Designing a minibinder against a death-on-curing toxin

This site asks a small helical protein to cover a greasy patch while accommodating the charged side chains, amides and exposed backbone around it. Any polar group buried along the way gives up water and needs a partner in return. The target is a type II toxin-antitoxin system death-on-curing family toxin from Staphylococcus hominis, and the binder has 63 residues. All structures here are models, and binding effects are predicted from them, not measured.

Target: MLYLKDQDIITINILVNKNFDVEANDKVVKVPTALDSVIKNVQQTIGGKLIYSSIEECAAYYLRGLSQGHIFFNGNKRTAFLGMAMFLRLNGKQLNCTNEEAYQFTKQVAENRAMKVKIIASWIKRHCK

Starting binder: MALDLEKAKKAYKKVEKRFGDEEEEEDEQDVLQFLLDLLITDDEEEAMKKYKKRRKKRKKKKR

The two are predicted to dock like this:
């Protein structure tokens, strides 16, 4: 399974905000510990076994963590969706939904902190090829 | 994978210059998906083919 790196997520955020003047040393990440937590915890194990063992579960974790984490100054929801989409693409899956469906679901995830990864993963599975 | 930021900025500016007169929010999402395809595959022609397919499909749905 190919996981996202922090630079992948940072680059996506720069693009969604159209921040073409950003230099390598500019502060883009508002809460670096929150970004690090997502990058690490998607691969978290209990008893030597991955908590998120499927592509859809990891994608769901990325969507929830990036949309709810307040990681960036702007564009957290768009960054979360595109990060999830990139992860799916890297692992041989592709979303089959409209941009409006993606926006509405990402908004629902971002606004419902109690939404479980399993529920999000079910949505992803129904909207992937 | 680690996305190359400068390559991504250059690719975005190229595509925005070509398609930037379409100001709908859905157009922006199509451009961003094109950029993901380009950066993952490193194949501009293939990314452009997928972009054109998505736009034809979306325009059909709008009718």
């Amino acid at each position: 399974m190919l996981y996202l790196k922090d630079q992948d997520i940072i680059t996506i955020n720069i693009l969604v905000n159209k921040n073409f003047d950003v230099e390598a040393n500019d502060k883009v990440v508002k809460v670096p510990t929150a970004l690090d937590s997502v990058i690490k915890n998607v691969q978290q194990t209990i008893g030597g076994k991955l908590i998120y063992s499927s592509i859809e579960e990891c994608a769901a974790y990325y969507l929830r963590g990036l949309s709810q984490g307040h990681i960036f100054f702007n564009g957290n929801k768009r960054t979360a969706f595109l990060g999830m989409a990139m992860f799916l693409r890297l692992n041989g899956k592709q979303l089959n939904c409209t941009n409006e469906e993606a926006y509405q679901f990402t908004k629902q995830v971002a606004e419902n902190r109690a939404m479980k990864v399993k529920i999000i993963a079910s949505w992803i599975k129904r909207h992937c090829k | 994978m680690a996305l190359d930021l400068e390559k991504a900025k250059k690719a975005y500016k190229k595509v925005e210059k070509r398609f930037g007169d379409e100001e709908e929010e859905e157009d922006e999402q199509d451009v961003l998906q094109f950029l993901l395809d380009l950066l993952i595959t490193d194949d501009e022609e293939e990314a452009m083919k997928k972009y054109k397919k998505r736009r034809k499909k979306r325009k059909k749905k709008k009718r």

Each variant is compared with the baseline, the best design up to that point. We begin with A2V, in the binder's N-terminal loop, where alanine grazes target K5 and D8. Think of it as neutral for predicted binding. Valine rests against target K5 and Q7 and makes a backbone hydrogen bond to D8, but the baseline stays.

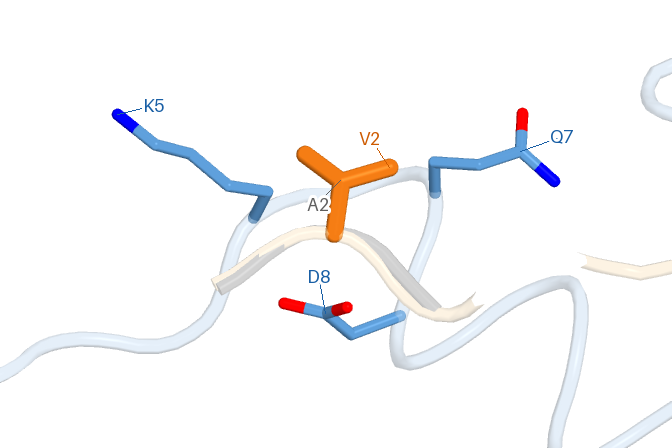
A2V beside target K5, Q7 and D8, with the old side chain gray, the new one orange and target residues blue. Dashes in these pictures mark polar contacts in a single prediction; the text goes by what most predictions agree on, which may be fewer bonds.

M1E/E16R/K57Q changes a methionine lying on target M86 and L90, a glutamate brushing target K18 and F20, and a lysine just reaching target N96. Scoring suggests unchanged binding. E1 only skims target K5, and the other two find no steady partner. Binder L3 and K9 lose hydrogen bonds, perhaps offset by a salt bridge from K9 to target D21 and packing of binder L5 on target F20.

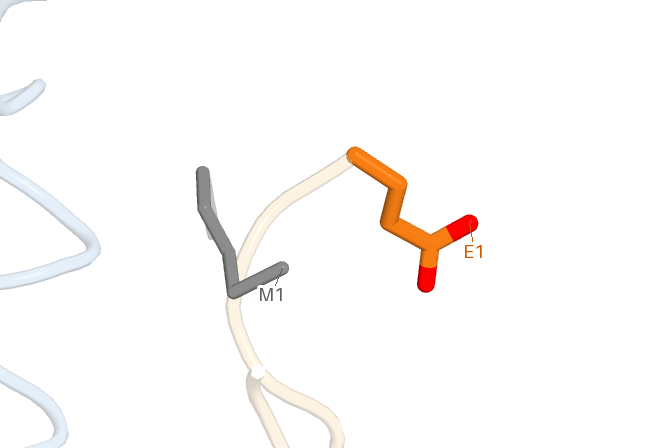
M1E, with the old binder superposed on the new pose and no target residue close enough to draw.

L36M alters a helix 2 leucine nestled against target I12, L82 and M86. The prediction is a probable impairment. The model cannot place this variant reliably, so a preference for leucine's compact, branched shape is only an inference.

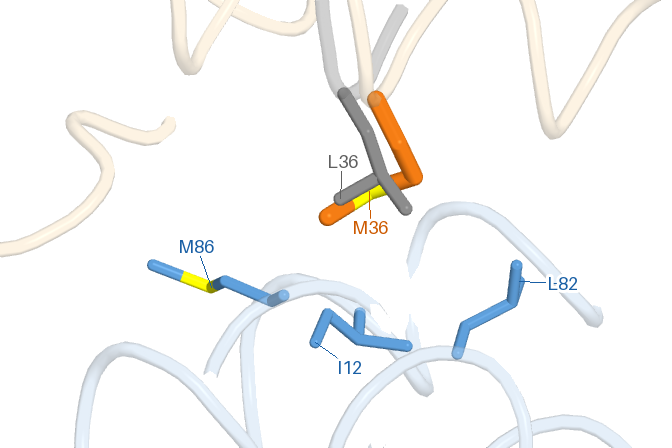
L36M with target I12, L82 and M86.

In L3I/Q29E/L32M, the old L3 touches target D8, T11 and M86, Q29 meets target N99, and L32 covers target L15, V16 and L82. What the combination does, basically, is reduce predicted binding. The pose is uncertain, and no single mutation can be blamed.

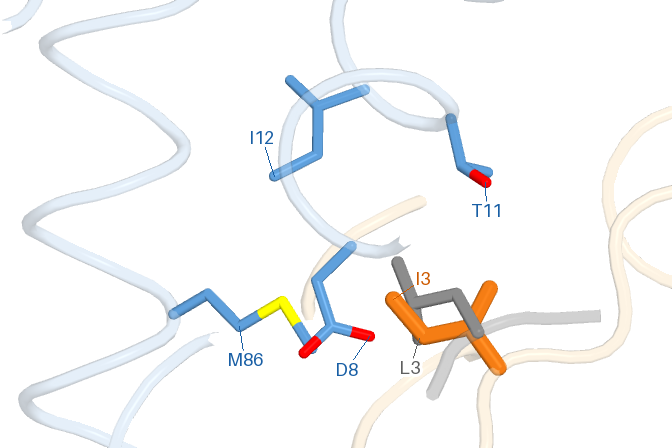
L3I with target D8, T11, I12 and M86.

E26I/Q33R changes two helix 2 residues near target N99, which E26 grazes and Q33 hydrogen-bonds. This variant's computed binding is stronger than the baseline's, and both mutations carry forward. I26 has no steady contact, while R33 keeps the bond to N99, lies against target F81 and hydrogen-bonds to the backbone of target C97. Arginine's reach is the likelier explanation, though the two mutations are not separated.

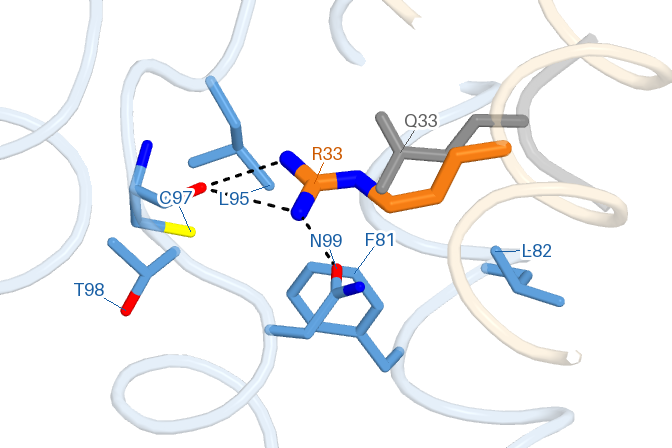
Q33R with target F81, L82, L95, C97, T98 and N99.

L32Y puts an aromatic ring where leucine meets target L15, V16 and L82. Think of it as a predicted downgrade. No dependable pose emerges; tyrosine may be too bulky or too polar for this aliphatic patch.

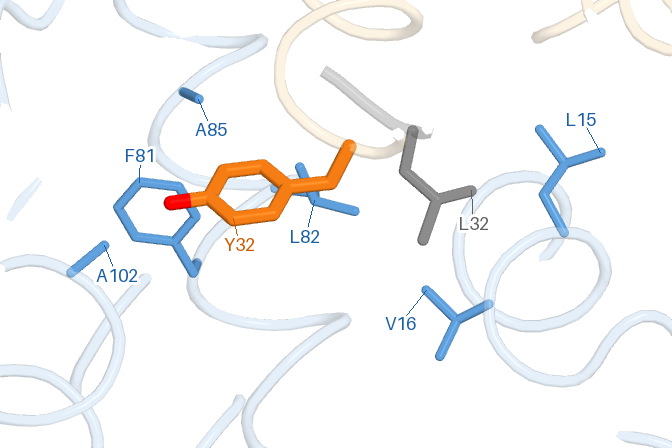
L32Y superposed on the earlier pose, with target L15, V16, F81, L82, A85 and A102.

E28V/L35Y/K50P replaces a glutamate that touches target K18 and pairs with R78, a leucine skimming target L15, and a lysine hydrogen-bonded to target Q94. Scoring suggests poorer binding, without a trustworthy pose. The lost charge could be responsible, but so could the added bulk or a proline in helix 3.

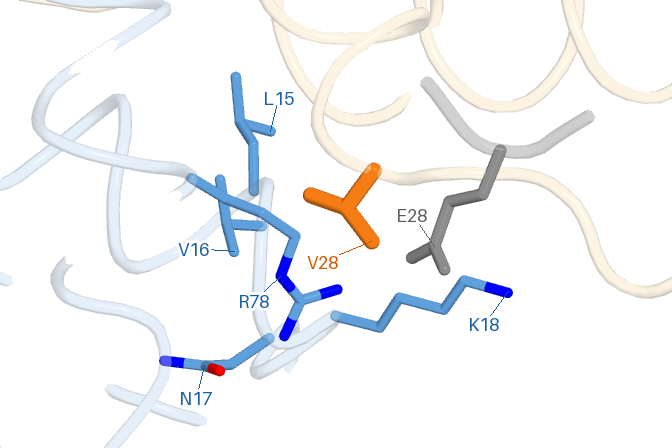
E28V superposed on the earlier pose, with target L15, V16, N17, K18 and R78.

E28F changes only that glutamate beside target K18 and R78. The predicted verdict: probable impairment. The placement is unreliable, but phenylalanine cannot form a salt bridge, which suggests that the carboxylate matters between these basic residues.

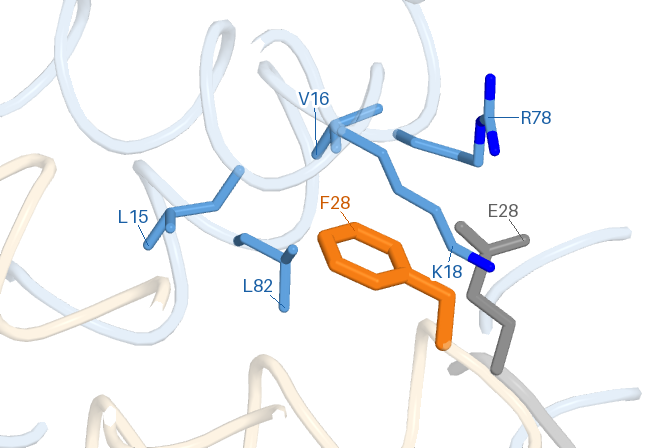
E28F superposed on the earlier pose, with target L15, V16, K18, R78 and L82.

R33N shortens the side chain that reaches target F81, C97 and N99. Basically, it leaves predicted binding as it was, and arginine stays. Asparagine hydrogen-bonds to target R89 instead, which may compensate in this background.

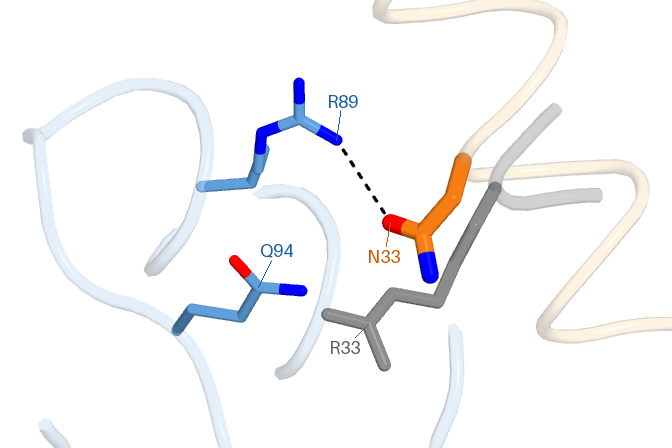
R33N with target R89 and Q94, the old binder superposed on the new pose.

L5Q/E28F alters the helix 1 leucine on target I14 along with the acidic partner of target R78. Here computed binding is far weaker than the baseline's, and the pose is unresolved. Since the drop exceeds that for E28F alone, the hydrophobic contact of L5 probably contributes too.

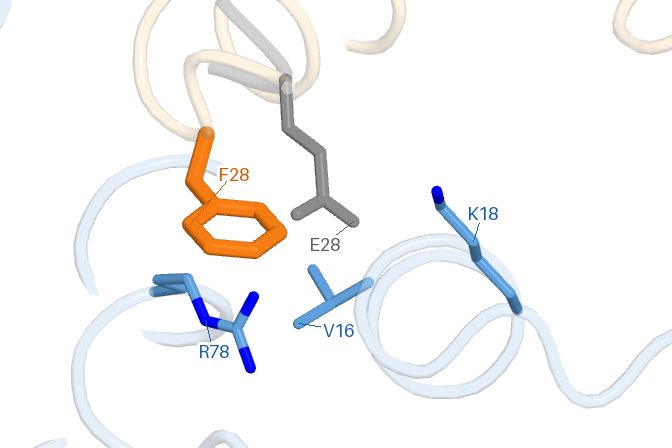
E28F superposed on the earlier pose, with target V16, K18 and R78.

M1K/E28Q/D37W changes the methionine on target M86 and L90 and the acids paired with target R78 and R89. Think of this as a large downgrade in predicted binding. There is no reliable geometry to inspect, and removing both charges is a plausible but unisolated cause.

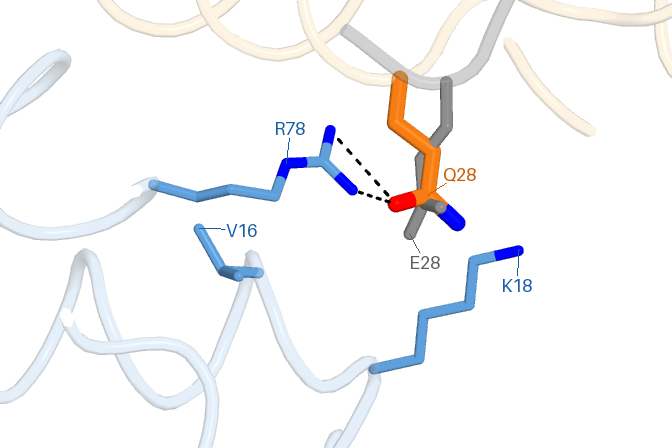
E28Q with target V16, K18 and R78.

A2V is now made on the baseline carrying E26I/Q33R, where alanine still grazes target K5 and D8. Scoring suggests better binding, and valine is kept. It packs against K5 with a backbone hydrogen bond to D8, much as before, so the contacts do not explain the different outcome.

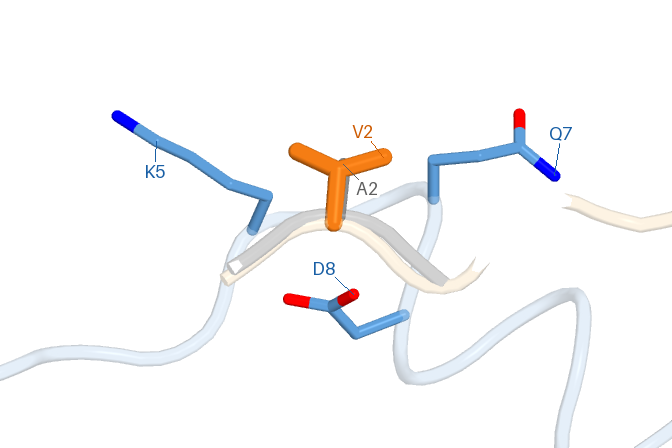
A2V with target K5, Q7 and D8.

E16L replaces a helix 1 glutamate that now forms a salt bridge with target K18. The prediction is a probable improvement, and leucine joins the baseline. It only brushes target K18 and F20, while binder L5 loses contact with target A24. Those changes hardly explain a gain, though an exposed salt bridge is often worth little.

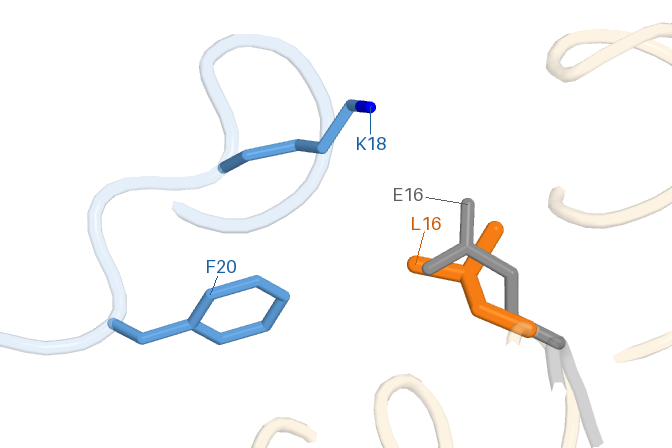
E16L with target K18 and F20.

R33N is tried with V2 and L16 in place, the arginine still engaging target F81, C97 and N99. What it does here is sharply reduce predicted binding. N33 again bonds to target R89. Despite some gains elsewhere, binder Q29 and D30 lose target N99, and binder E28 loses a salt bridge to target K18. Whether arginine can be spared apparently depends on the rest of the interface.

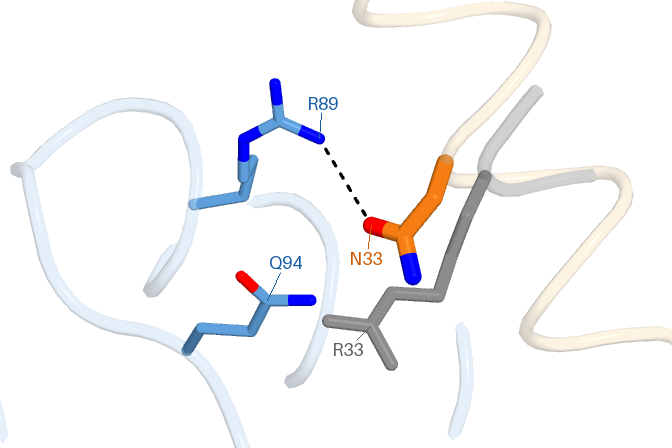
R33N with target R89 and Q94, the old binder superposed on the new pose.

L3N/Q29Y/D37L changes the leucine on target T11 and M86, the glutamine on target N99, and the aspartate bonded to target R89 and Q94. This variant's modelled binding is far weaker than the baseline's. With no credible pose, lost hydrophobic packing, crowding and a lost salt bridge all remain possible causes.

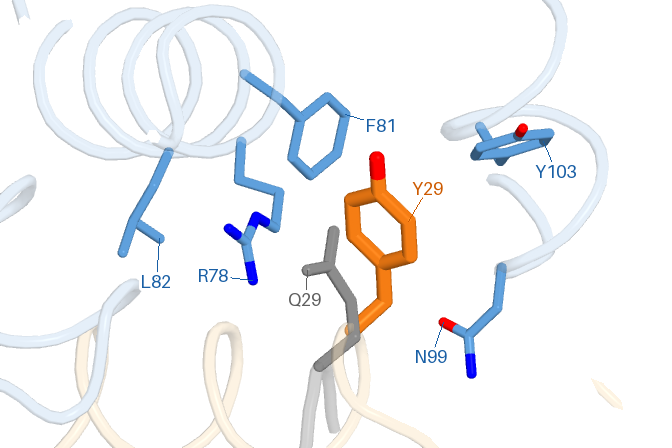
Q29Y with target R78, F81, L82, N99 and Y103.

L36M is made on the present baseline, where leucine sits against target L82. Think of it as a large predicted downgrade. Methionine lies on target M86, R89 and L90 instead, and binder R33 trades its bond to target N99 for the backbone of L95. Although other contacts appear, leaving L82 may seat helix 2 less well.

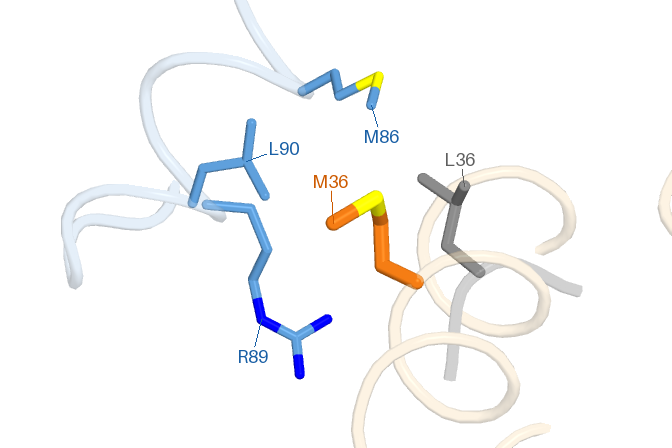
L36M with target M86, R89 and L90, the old binder superposed on the new pose.

Q29V/D30L/I40M replaces two polar residues contacting target N99 and an isoleucine on target M86 and R89. Scoring suggests better binding, and all three are kept. V29 meets target F81, L30 rests on N99, and M40 extends its packing to L90. Binder L16 and D21 also settle against target K18, while binder M1 and L32 lose target M86 and L15, respectively. Broader hydrophobic coverage may explain the gain, but the credit belongs to the set.

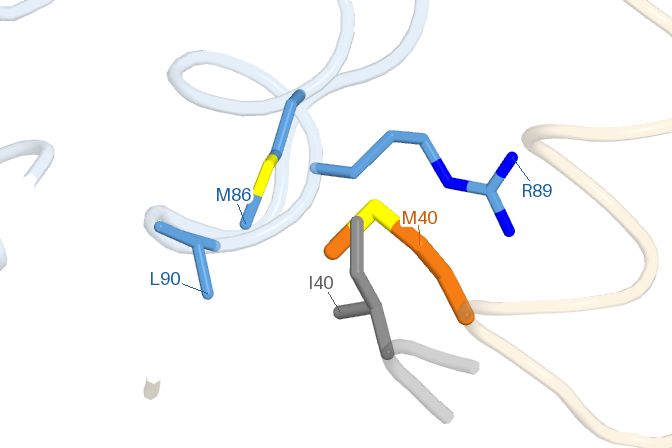
I40M with target M86, R89 and L90.

The best design overall is therefore A2V/E16L/E26I/Q29V/D30L/Q33R/I40M. Its predicted binding is far better than the starting binder's, and its interface is modelled with confidence.

Final binder: MVLDLEKAKKAYKKVLKRFGDEEEEIDEVLVLRFLLDLLMTDDEEEAMKKYKKRRKKRKKKKR

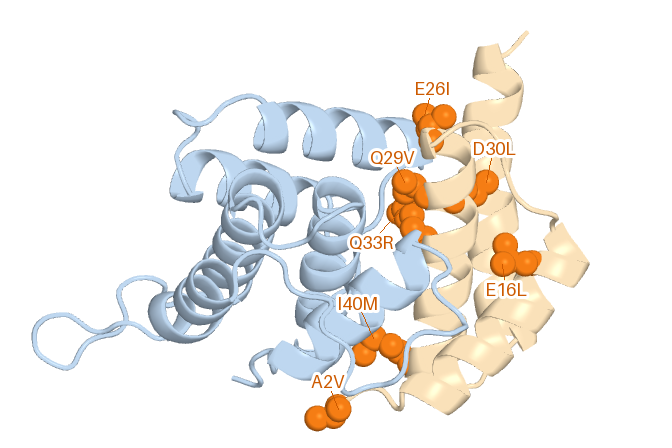
The final complex, with the target pale blue, the binder pale orange and side chains that differ from the start as orange spheres.

The predictions favor a helix 2 with a hydrophobic face bordered by charges. Leucines at binder positions 32 and 36 cover target L82, and V29, L30 and M40 are favored as a group around them. Binder E28 pairs with target K18 and R78, while E25 and D37 pair with target R78 and R89; of these acids, only E28 is tested alone. At position 33, arginine is the safer choice, spanning target F81 and the C97 to N99 loop.

Toward the binder's N-terminus, the models favor nonpolar side chains: L3 on target T11 and M86, L5 on target I14, L16 beside target K18 and F20, and, depending on background, valine at position 2. They disfavor tyrosine at 32, methionine at 36 and loss of the charge at 28. Added hydrophobicity is expected to help only where it fits, and a mutation that looks neutral in one background deserves rechecking in another.